# Side-chain chemistry at a minibinder interface with an NTF2-family protein

The target, a nuclear transport factor 2 family protein from Chloroflexota: MLYESPFAIVQAWQDAANSQNIDRLIELSAPTIEIVGPRGSGHGHQLLRDWLGRAGLHLTTLRAFAHDNIVVLAQHGVWRSVETGEVAGERNVASRFRVDGQRIVQFARYDNLDIALDEAGLHNSDEIPIPL

The starting design, a 93-residue minibinder: MSEELFLEMFKIWMESDERVKGASDKEAKEIMDELFREFMKVFDRAEKEGVPVPEEAKEEVKELAAKFIGGGEEEAKRRARRYLFALFPLFFF

Co-folded model of the target and the binder:
């Protein structure tokens, strides 16, 4: 399936992550994907498997911004233990995505939207409506 | 920190998480004590590589370690599971 925009690819990627559909997540990710967390980064499909399989993370998009191949999302994140059902963390965060062709080449997490927009070189005028 | 050191912290976390699943309270306490010591070694190595770790990050680990140690062996396996999971949004994802 070919996606019509970088934002559509990012939505599919996030849906796969939220549903723990690891095979789909890998399919939408470049083999060299960089994954940037709060304290460091790494690369590759194996890191995606190890990380997302253990994070217990669900992301709900609140606002979206896009320019060319860059997408920034303002999100509400919930980190929930699979074993106990207990919420370990819940807060608003932001993500930056770089898309190349039909795949994500970078996914970066930020503590707030302003930092994510600044590092992405995007502005409030780049905000796009969130479909449905 | 460097990708090598960041992935080392994640490896320590994964190995500790797996070991705790089959552990007693006493064993879980020992595993977590080792995890916190290994994290501090990683921070020291990050600084030696010229990539300083923010003091806030080091303080977060020290605070978590002190709180865990203060609970002793009482329900240490259950507490270890909580602390392992709390580390994720702070450091990894």
């Amino acid at each position: 399936m070919l996606y019509e925009s970088p934002f559509a690819i990012v939505q599919a990627w996030q849906d796969a992550a939220n549903s723990q559909n690891i095979d789909r997540l890998i399919e939408l990710s470049a083999p060299t994907i960089e994954i940037v967390g709060p304290r460091g980064s790494g690369h590759g499909h194996q890191l995606l498997r190890d990380w997302l399989g253990r994070a217990g993370l669900h992301l709900t998009t609140l606002r979206a911004f896009a320019h060319d191949n860059i997408v920034v999302l303002a999100q509400h994140g919930v980190w929930r233990s699979v074993e106990t059902g207990e919420v370990a963390g819940e807060r608003n965060v932001a993500s930056r995505f770089r898309v190349d062709g039909q795949r994500i080449v970078q996914f970066a997490r930020y503590d707030n939207l302003d930092i994510a927009l600044d590092e992405a070189g995007l502005h409030n005028s780049d905000e796009i409506p969130i479909p449905l | 920190m460097s990708e090598e050191l960041f992935l080392e912290m994640f490896k320590i976390w994964m190995e500790s998480d797996e070991r705790v699943k089959g552990a007693s309270d006493k064993e879980a306490k020992e595993i977590m004590d080792e995890l916190f010591r290994e994290f501090m070694k990683v921070f020291d190595r990050a600084e030696k590589e010229g990539v300083p770790v923010p003091e806030e990050a080091k303080e977060e680990v020290k605070e978590l370690a002190a709180k865990f140690i203060g609970g002793g062996e009482e329900e240490a396996k259950r507490r270890a599971r909580r602390y392992l999971f709390a580390l994720f949004p702070l450091f990894f994802f």

The binder initially meets the site with helices 1 and 4 and its C-terminus. Helix 1 crosses the target's G40–H43 strand and the helix bearing L47, D50, W51 and R54, while helix 4 runs from the target's R39 and W51 toward W79 and the loop containing E83.

All structures and effects on binding described here are computed, not measured. Each step mutates the baseline, meaning the best design so far. Target residues are identified as such, and all others belong to the binder.

## Helices 1 and 4 across the site

Step 1 combines K21->G, E60->D, F88->L and F92->W. K21 grazes target E83, E60 forms a salt bridge with target R39, and both phenylalanines rest on target W51, with F88 also reaching target R54 and A55. I'd call this set a predicted loser, and the starting design remains the baseline. No reliable pose emerges, so the contacts cannot identify a cause.

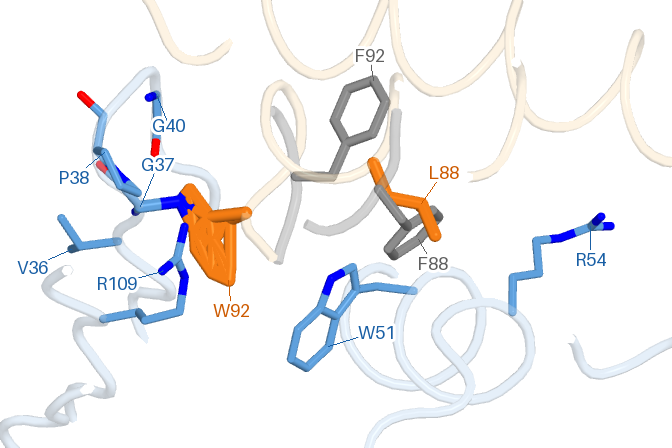
F92->W and F88->L near target P38, W51 and R54, with old side chains gray, new ones orange and target residues blue. The close-ups each come from a single predicted structure, whose polar contacts are dashed; the text counts only contacts that most of the models share.

Step 2 makes E18->D, at a helix 1 position with no lasting target contact. By the model's reckoning, the variant is a stronger binder, and it becomes the baseline. D18 forms a salt bridge with target R54, and M1 gains a backbone hydrogen bond to target R39. The shorter side chain probably holds its carboxylate in a better position for the arginine.

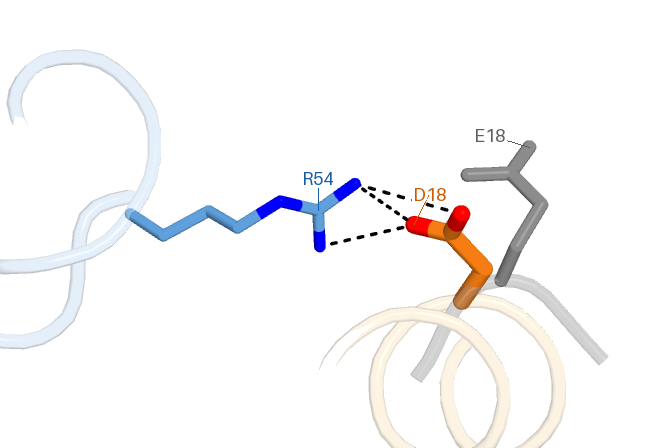
E18->D beside target R54.

Step 3 makes R82->M in helix 4, where the arginine has no steady partner on the target. If this mutation is made, the binder is expected to bind worse, so it is dropped. M82 finds no partner either, and the binder adopts a different pose. Local contacts do not explain the loss.

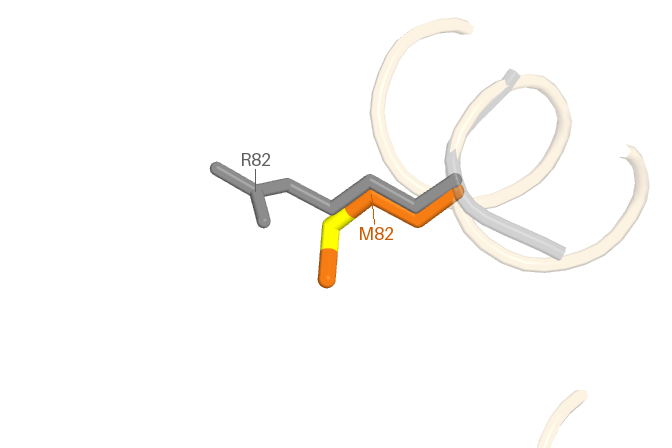
R82->M, with the old binder superposed on the new pose and no target residue close enough to draw.

Step 4 brings together F6->W, V51->I and R81->S. F6 lies over target G40 and S41, V51 sits in a loop without regular target contact, and R81 pairs with target E83. With these in place, predicted binding falls sharply, and none is kept. The complex is too uncertain for its contacts to be read.

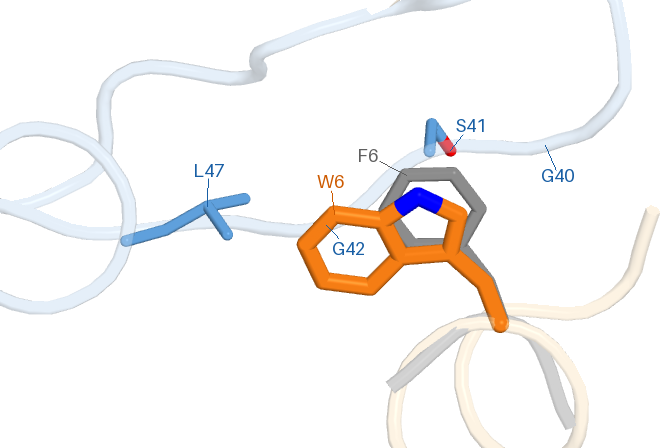
F6->W, superposed on the earlier pose, near target G40, S41, G42 and L47.

Step 5 makes only F6->W and R81->S, again altering the ring over the target's strand and the partner of target E83. The complex is predicted to form far less readily, and the baseline stands. Again there is no dependable pose. V51->I is thus unnecessary for the loss, but the other two mutations cannot be separated.

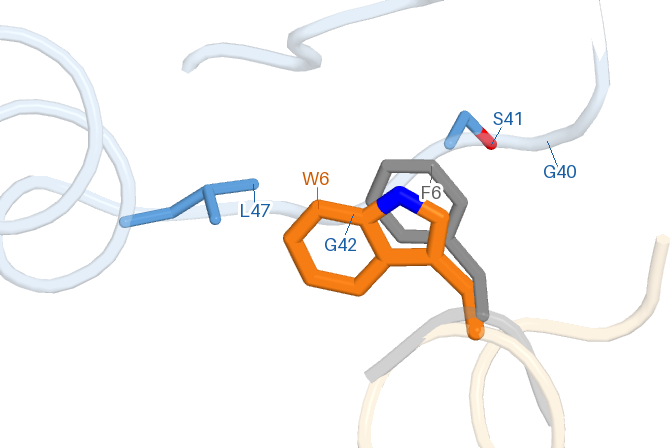
F6->W, overlaid on the baseline pose, beside target G40–G42 and L47.

Step 6 introduces E3->I, F6->L, L90->W and F93->Q. E3 hydrogen-bonds to target H43, F6 covers target G40 and S41, L90 brushes target P38 and R39, and F93 nestles against target I35, L47 and W51. I'd call the combination a heavy loser in the prediction, and it is discarded. No convincing pose remains, although placing a polar glutamine among hydrophobic residues is one plausible cost.

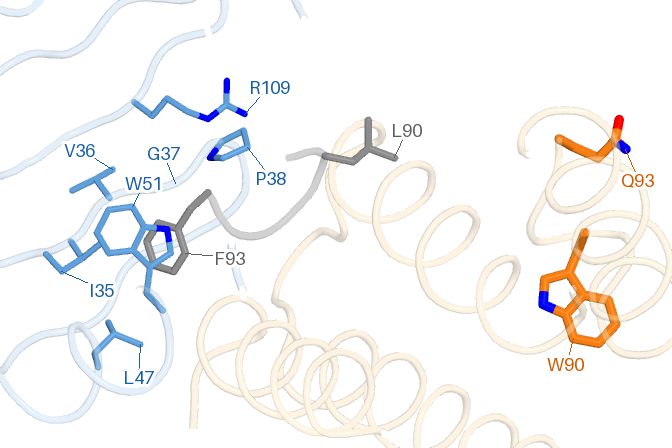
F93->Q and L90->W, superposed on the earlier pose, near target I35, P38, L47 and W51.

Step 7 pairs R82->K with F92->Y. R82 has no persistent target contact, and F92 only skims target G37 and P38. The model rates the variant a much weaker binder, leaving the baseline unchanged. Both mutations are conservative, and without a trustworthy pose the size of the effect is unexplained.

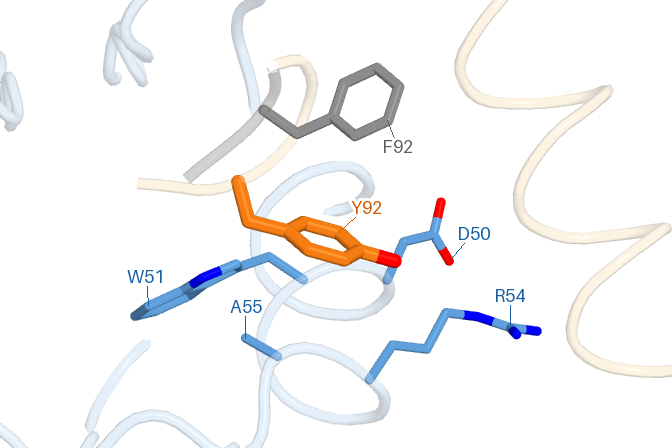
F92->Y, superposed on the earlier pose, near target D50, W51, R54 and A55.

## The target's strands and the flanks of helix 1

Step 8 makes F6->W and P89->M. F6 lies on target G40 and S41, while P89 lightly contacts target P38, W79, R91 and R109. With both made, the binder is predicted to bind far better, and this variant becomes the baseline. W6 spreads over target R39–G42 and L47. M89 leans on target W79 and R91, and its backbone hydrogen-bonds to target R109.

Glycines leave a flat surface that should suit a broad indole, and methionine reaches farther than proline. The credit is shared, and comparison with steps 4 and 5 suggests that the value of W6 depends on the rest of the binder.

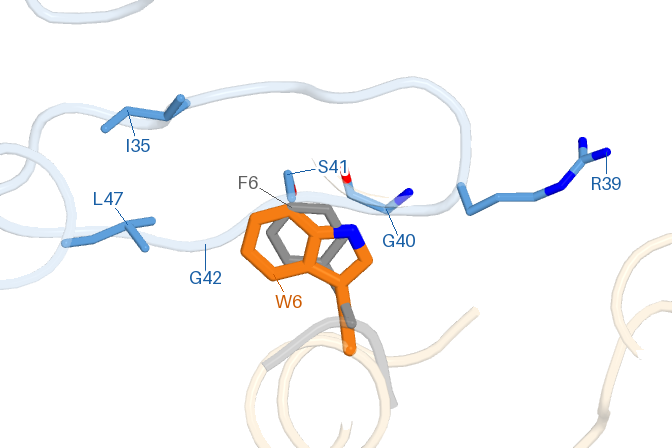
F6->W beside target R39–G42 and L47.

Step 9 combines D17->Q, A86->L and F91->I. D17 forms a salt bridge with target R54, A86 has no stable target contact, and F91 meets target R39 through packing and a backbone hydrogen bond. Computed binding rises, and all three are carried forward. Q17 hydrogen-bonds to target R54, I91 preserves both interactions with target R39, and L86 gains no partner. A neutral amide may suffice at position 17 because D18 already offers a negative charge.

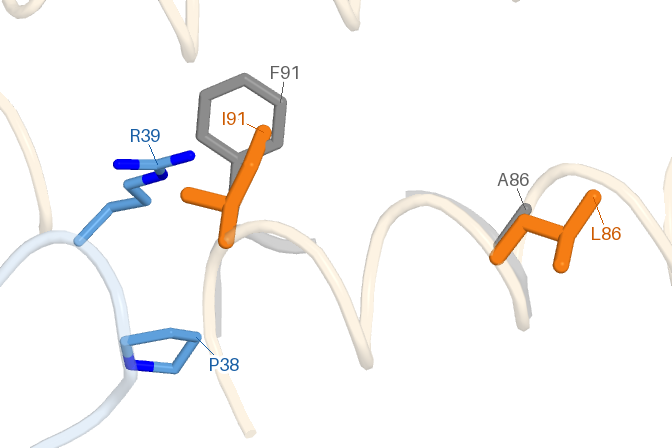
F91->I and A86->L near target P38 and R39.

Step 10 makes E3->K, K21->Q and F88->Y. E3 hydrogen-bonds to target H43, K21 touches target E83, and F88 sits against target W51 and A55. Upon these mutations, the modelled complex forms much less readily, so they are set aside. The pose shifts: K3 and Q21 lose hold of the target, Y88 lies against target G37 and P38, and the E56 salt bridge to target R39 disappears. Several supports giving way together may explain the drop.

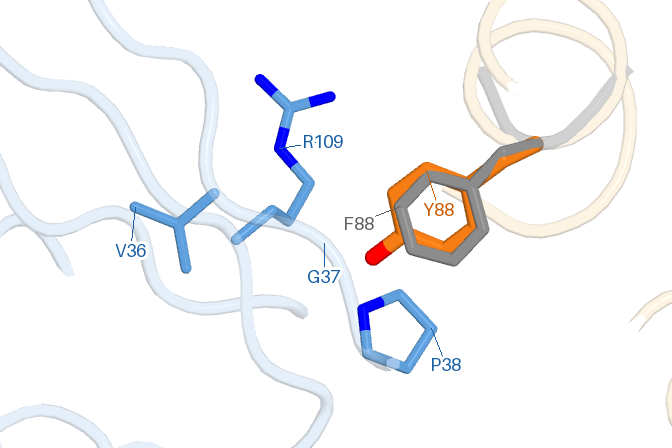
F88->Y near target V36–P38 and R109, with the old binder superposed on the new pose.

Step 11 makes K11->S and E15->D, at helix 1 positions that do not consistently reach the target. I'd call the pair a predicted winner, and it joins the baseline. Neither new residue engages the target, and F88 loses its contact with target W51. The contacts do not account for the gain.

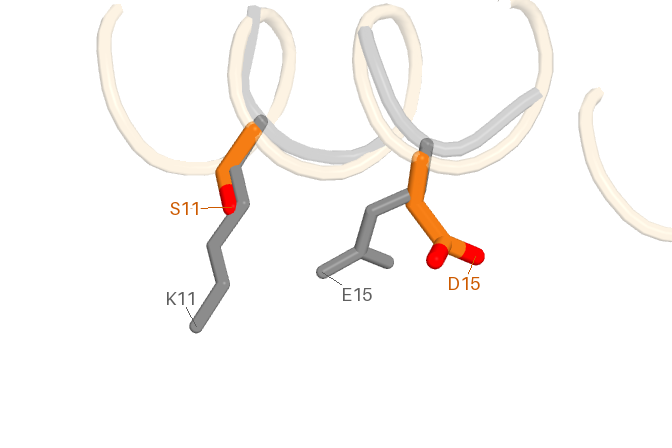
K11->S and E15->D, with no target residue near enough to draw.

## Helix 4 and the surface around target W79

Step 12 introduces R81->S, F85->Q, F88->D and L90->I. R81 pairs with target E83, F85 covers target W79, A88 and G89, F88 touches target A55, and L90 grazes target P38 and R39. By the model's reckoning this is a stronger binder, and it becomes the baseline.

In a shifted pose, the binder's S81 hydrogen-bonds to target S81 and the backbone of target V82 and E83. Q85 bonds to the backbone of target R54 and G56, D88 to target W51 and W79, and the I90 backbone to target R39. These loop backbones and tryptophan NH groups appear to suit compact polar partners, though no mutation can be credited alone. R81->S, present in the losses of steps 4 and 5, is evidently tolerated in this setting.

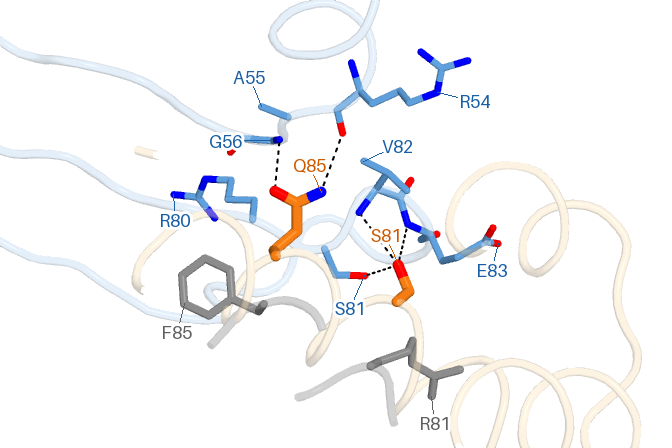
F85->Q and R81->S among target R54–G56 and R80–E83.

Step 13 makes Q85->E and D88->P. Q85 bonds to the backbone of target R54 and G56, and D88 to both target tryptophans, W51 and W79. If these are made, the binder is expected to bind far worse, and neither is retained. E85 keeps only the bond to target G56, while P88 merely brushes the surface. Glutamate lacks glutamine's hydrogen-bond donor, and proline's side chain cannot accept a bond from tryptophan, so both probably weaken the polar network.

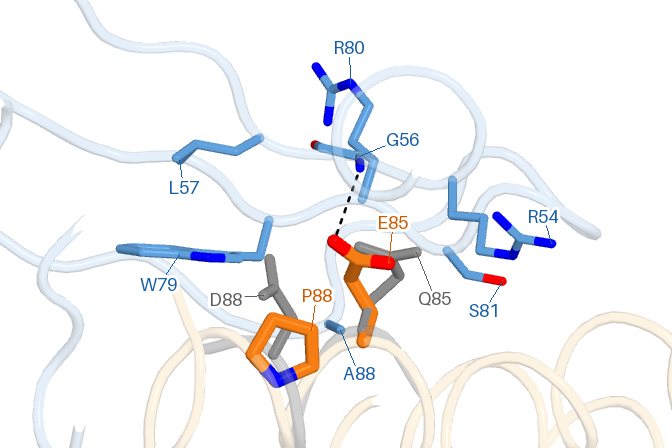
Q85->E and D88->P near target R54, G56, W79 and R80.

Step 14 combines P54->D, G70->A, L86->R and I91->F. P54 rests against target R39, I91 just reaches it, L86 contacts target A88, and G70 has no steady partner. Predicted binding falls, and the baseline holds. D54 gains a salt bridge to target R39 and F91 leans on that arginine, while A70 stays unengaged. R86 bonds to the backbone of target A88 but brings positive charge near target R91, whose salt bridge with E60 is lost. That repulsion, and the lost bond from D88 to target W79, may outweigh the gains.

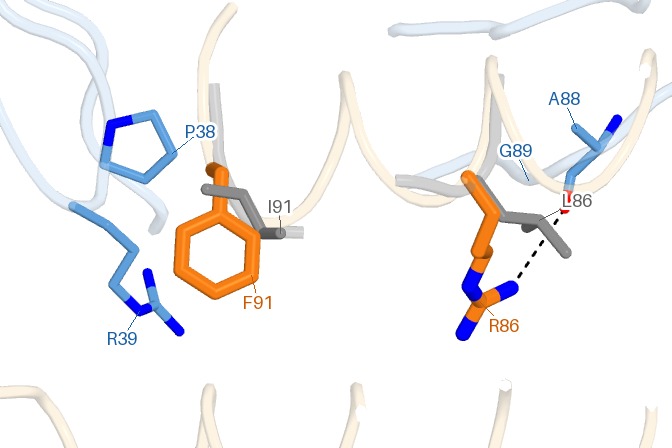
L86->R and I91->F near target P38, R39, A88 and G89.

Step 15 makes W6->F, W13->Y, M14->E and Q85->E. W6 covers target G40, S41 and L47, W13 meets target W51 and R54, M14 lies on target D50 and R54, and Q85 bonds to the target's backbone. The complex is predicted to form far less readily, and the set is dropped. F6 no longer reaches target L47, nor Y13 target W51. E14 pairs with target R54 but crowds the like-charged target D50, and E85 again loses the bond to target R54. Reduced packing and charge repulsion probably compound each other.

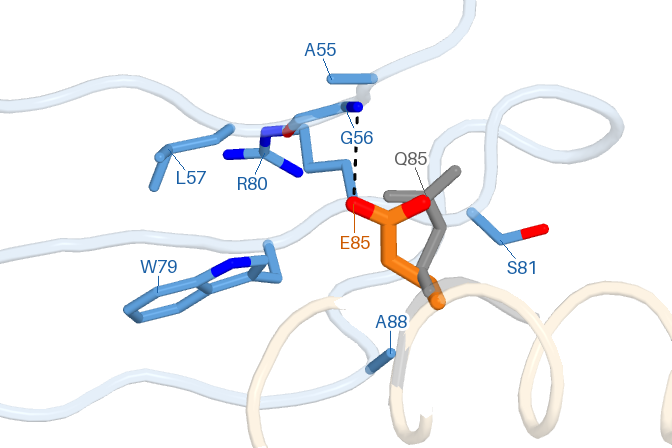
Q85->E near target A55, G56, W79 and R80.

Step 16 makes W13->F, E60->A, Q85->F and D88->N. W13 contacts target W51 and R54, E60 pairs with target R91, and Q85 and D88 bond to the target's backbone and tryptophans, respectively. I'd call this a loser for predicted binding, and it is not kept. The pose shifts, F13 and A60 disengage, F85 settles on target W79, A88 and G89, and N88 scarcely reaches target W79. The added packing apparently cannot repay the lost interactions.

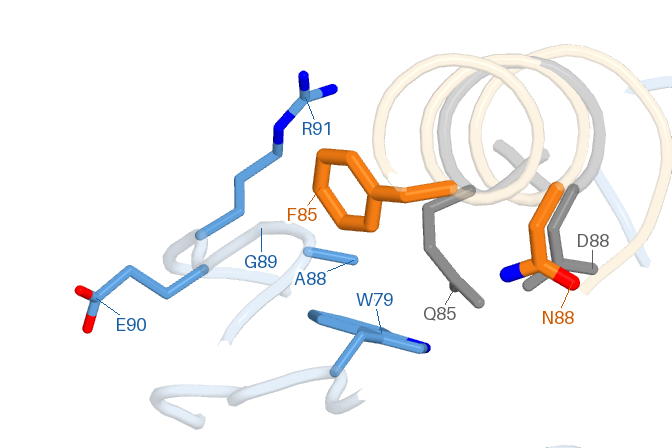
Q85->F and D88->N near target W79 and A88–R91, with the old binder superposed on the new pose.

Step 17 pairs S81->K with M89->P. The binder's S81 hydrogen-bonds into the target's S81–E83 loop, and M89 lies along target W79 and G89–R91. The model makes this a much weaker binder, so the baseline stays. No reliable pose is available, but lysine may be too long for the serine's close fit, and proline too short to replace methionine.

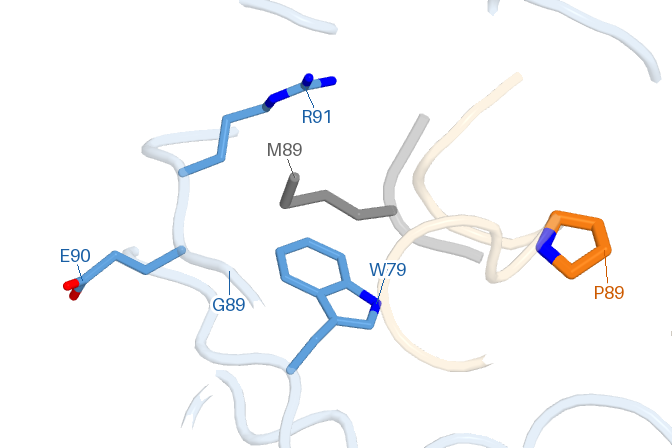
M89->P, superposed on the earlier pose, near target W79 and G89–R91.

## The two ends of the binder

Step 18 makes E3->T, replacing a glutamate that lies along target S41 and G42 and hydrogen-bonds to target H43. The binder is expected to bind about equally well, and E3 is retained. T3 bonds to the backbone of target S41, suggesting that one polar contact can stand in for another here.

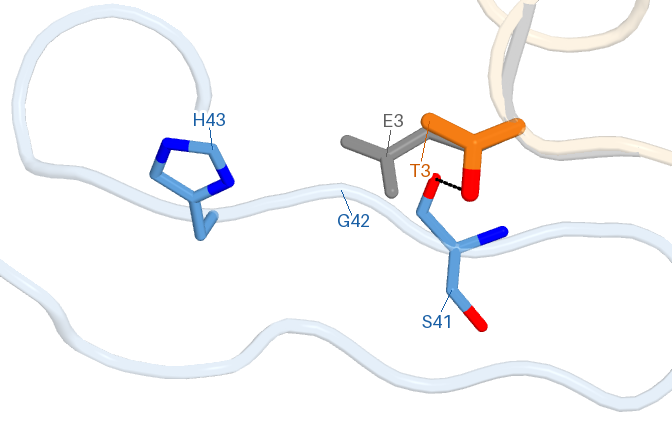
E3->T beside target S41, G42 and H43.

Step 19 combines Q85->S, F92->Y and F93->M. Q85 bonds to the backbone of target R54 and G56, the F92 backbone bonds to target R109, and F93 sits among target W51, L57, L59, W79, V93 and R109. With these in place, computed binding falls, and they are dropped. S85 bonds to the backbone of target R80 instead, Y92 only grazes target W51, and M93 misses target L59 and V93. Methionine probably fills this pocket less completely, although the other changes may contribute.

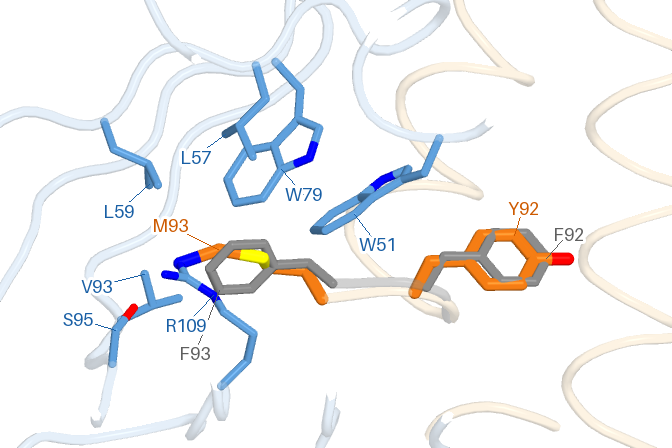
F93->M and F92->Y near target W51, L57, L59, W79, V93 and R109.

## What the target asks of a binder

The best design overall comes from step 12 and carries the mutations of steps 2, 8, 9, 11 and 12. It is predicted to bind far better than the start, with a confidently modelled interface.

Its sequence is: MSEELWLEMFSIWMDSQDRVKGASDKEAKEIMDELFREFMKVFDRAEKEGVPVPEEAKEEVKELAAKFIGGGEEEAKRRASRYLQLLDMIIFF

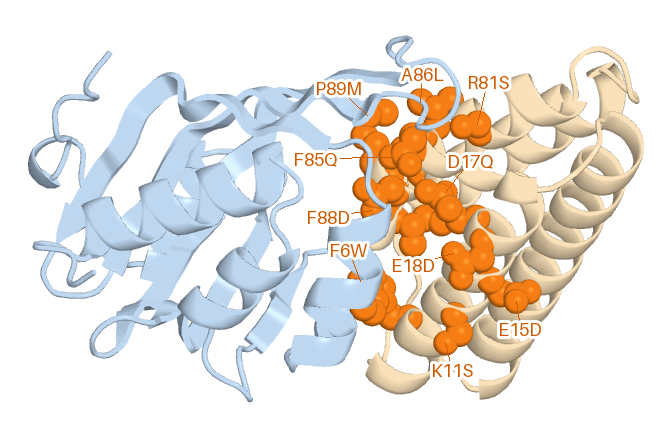
The final complex, with the target pale blue, the binder pale orange and side chains that differ from the start as orange spheres.

On helix 1, the predictions favor large nonpolar side chains: W6 over the target's glycine-rich strand, and L7, F10, W13 and M14 against the target's L47–R54 helix. Q17 and D18 supply polar partners for target R54, with D18 the only gain traced to a single mutation. Position 3 accepts glutamate or threonine.

On helix 4, they favor a compact serine at 81, an amide at 85 for the target's backbone, and aspartate at 88 for target W51 and W79. Hydrophobic contact comes from M89 along target W79 and R91 and from F93 in the adjoining pocket, while E60 on helix 3 pairs with target R91.

The predictions disfavor smaller rings at 13, an acid near target D50, a positive charge near target R91, replacement of Q85 or D88, proline at 89, and departures from phenylalanine at 92 and 93. These cautions come from combined mutations, so each is an inference that may depend on the surrounding design.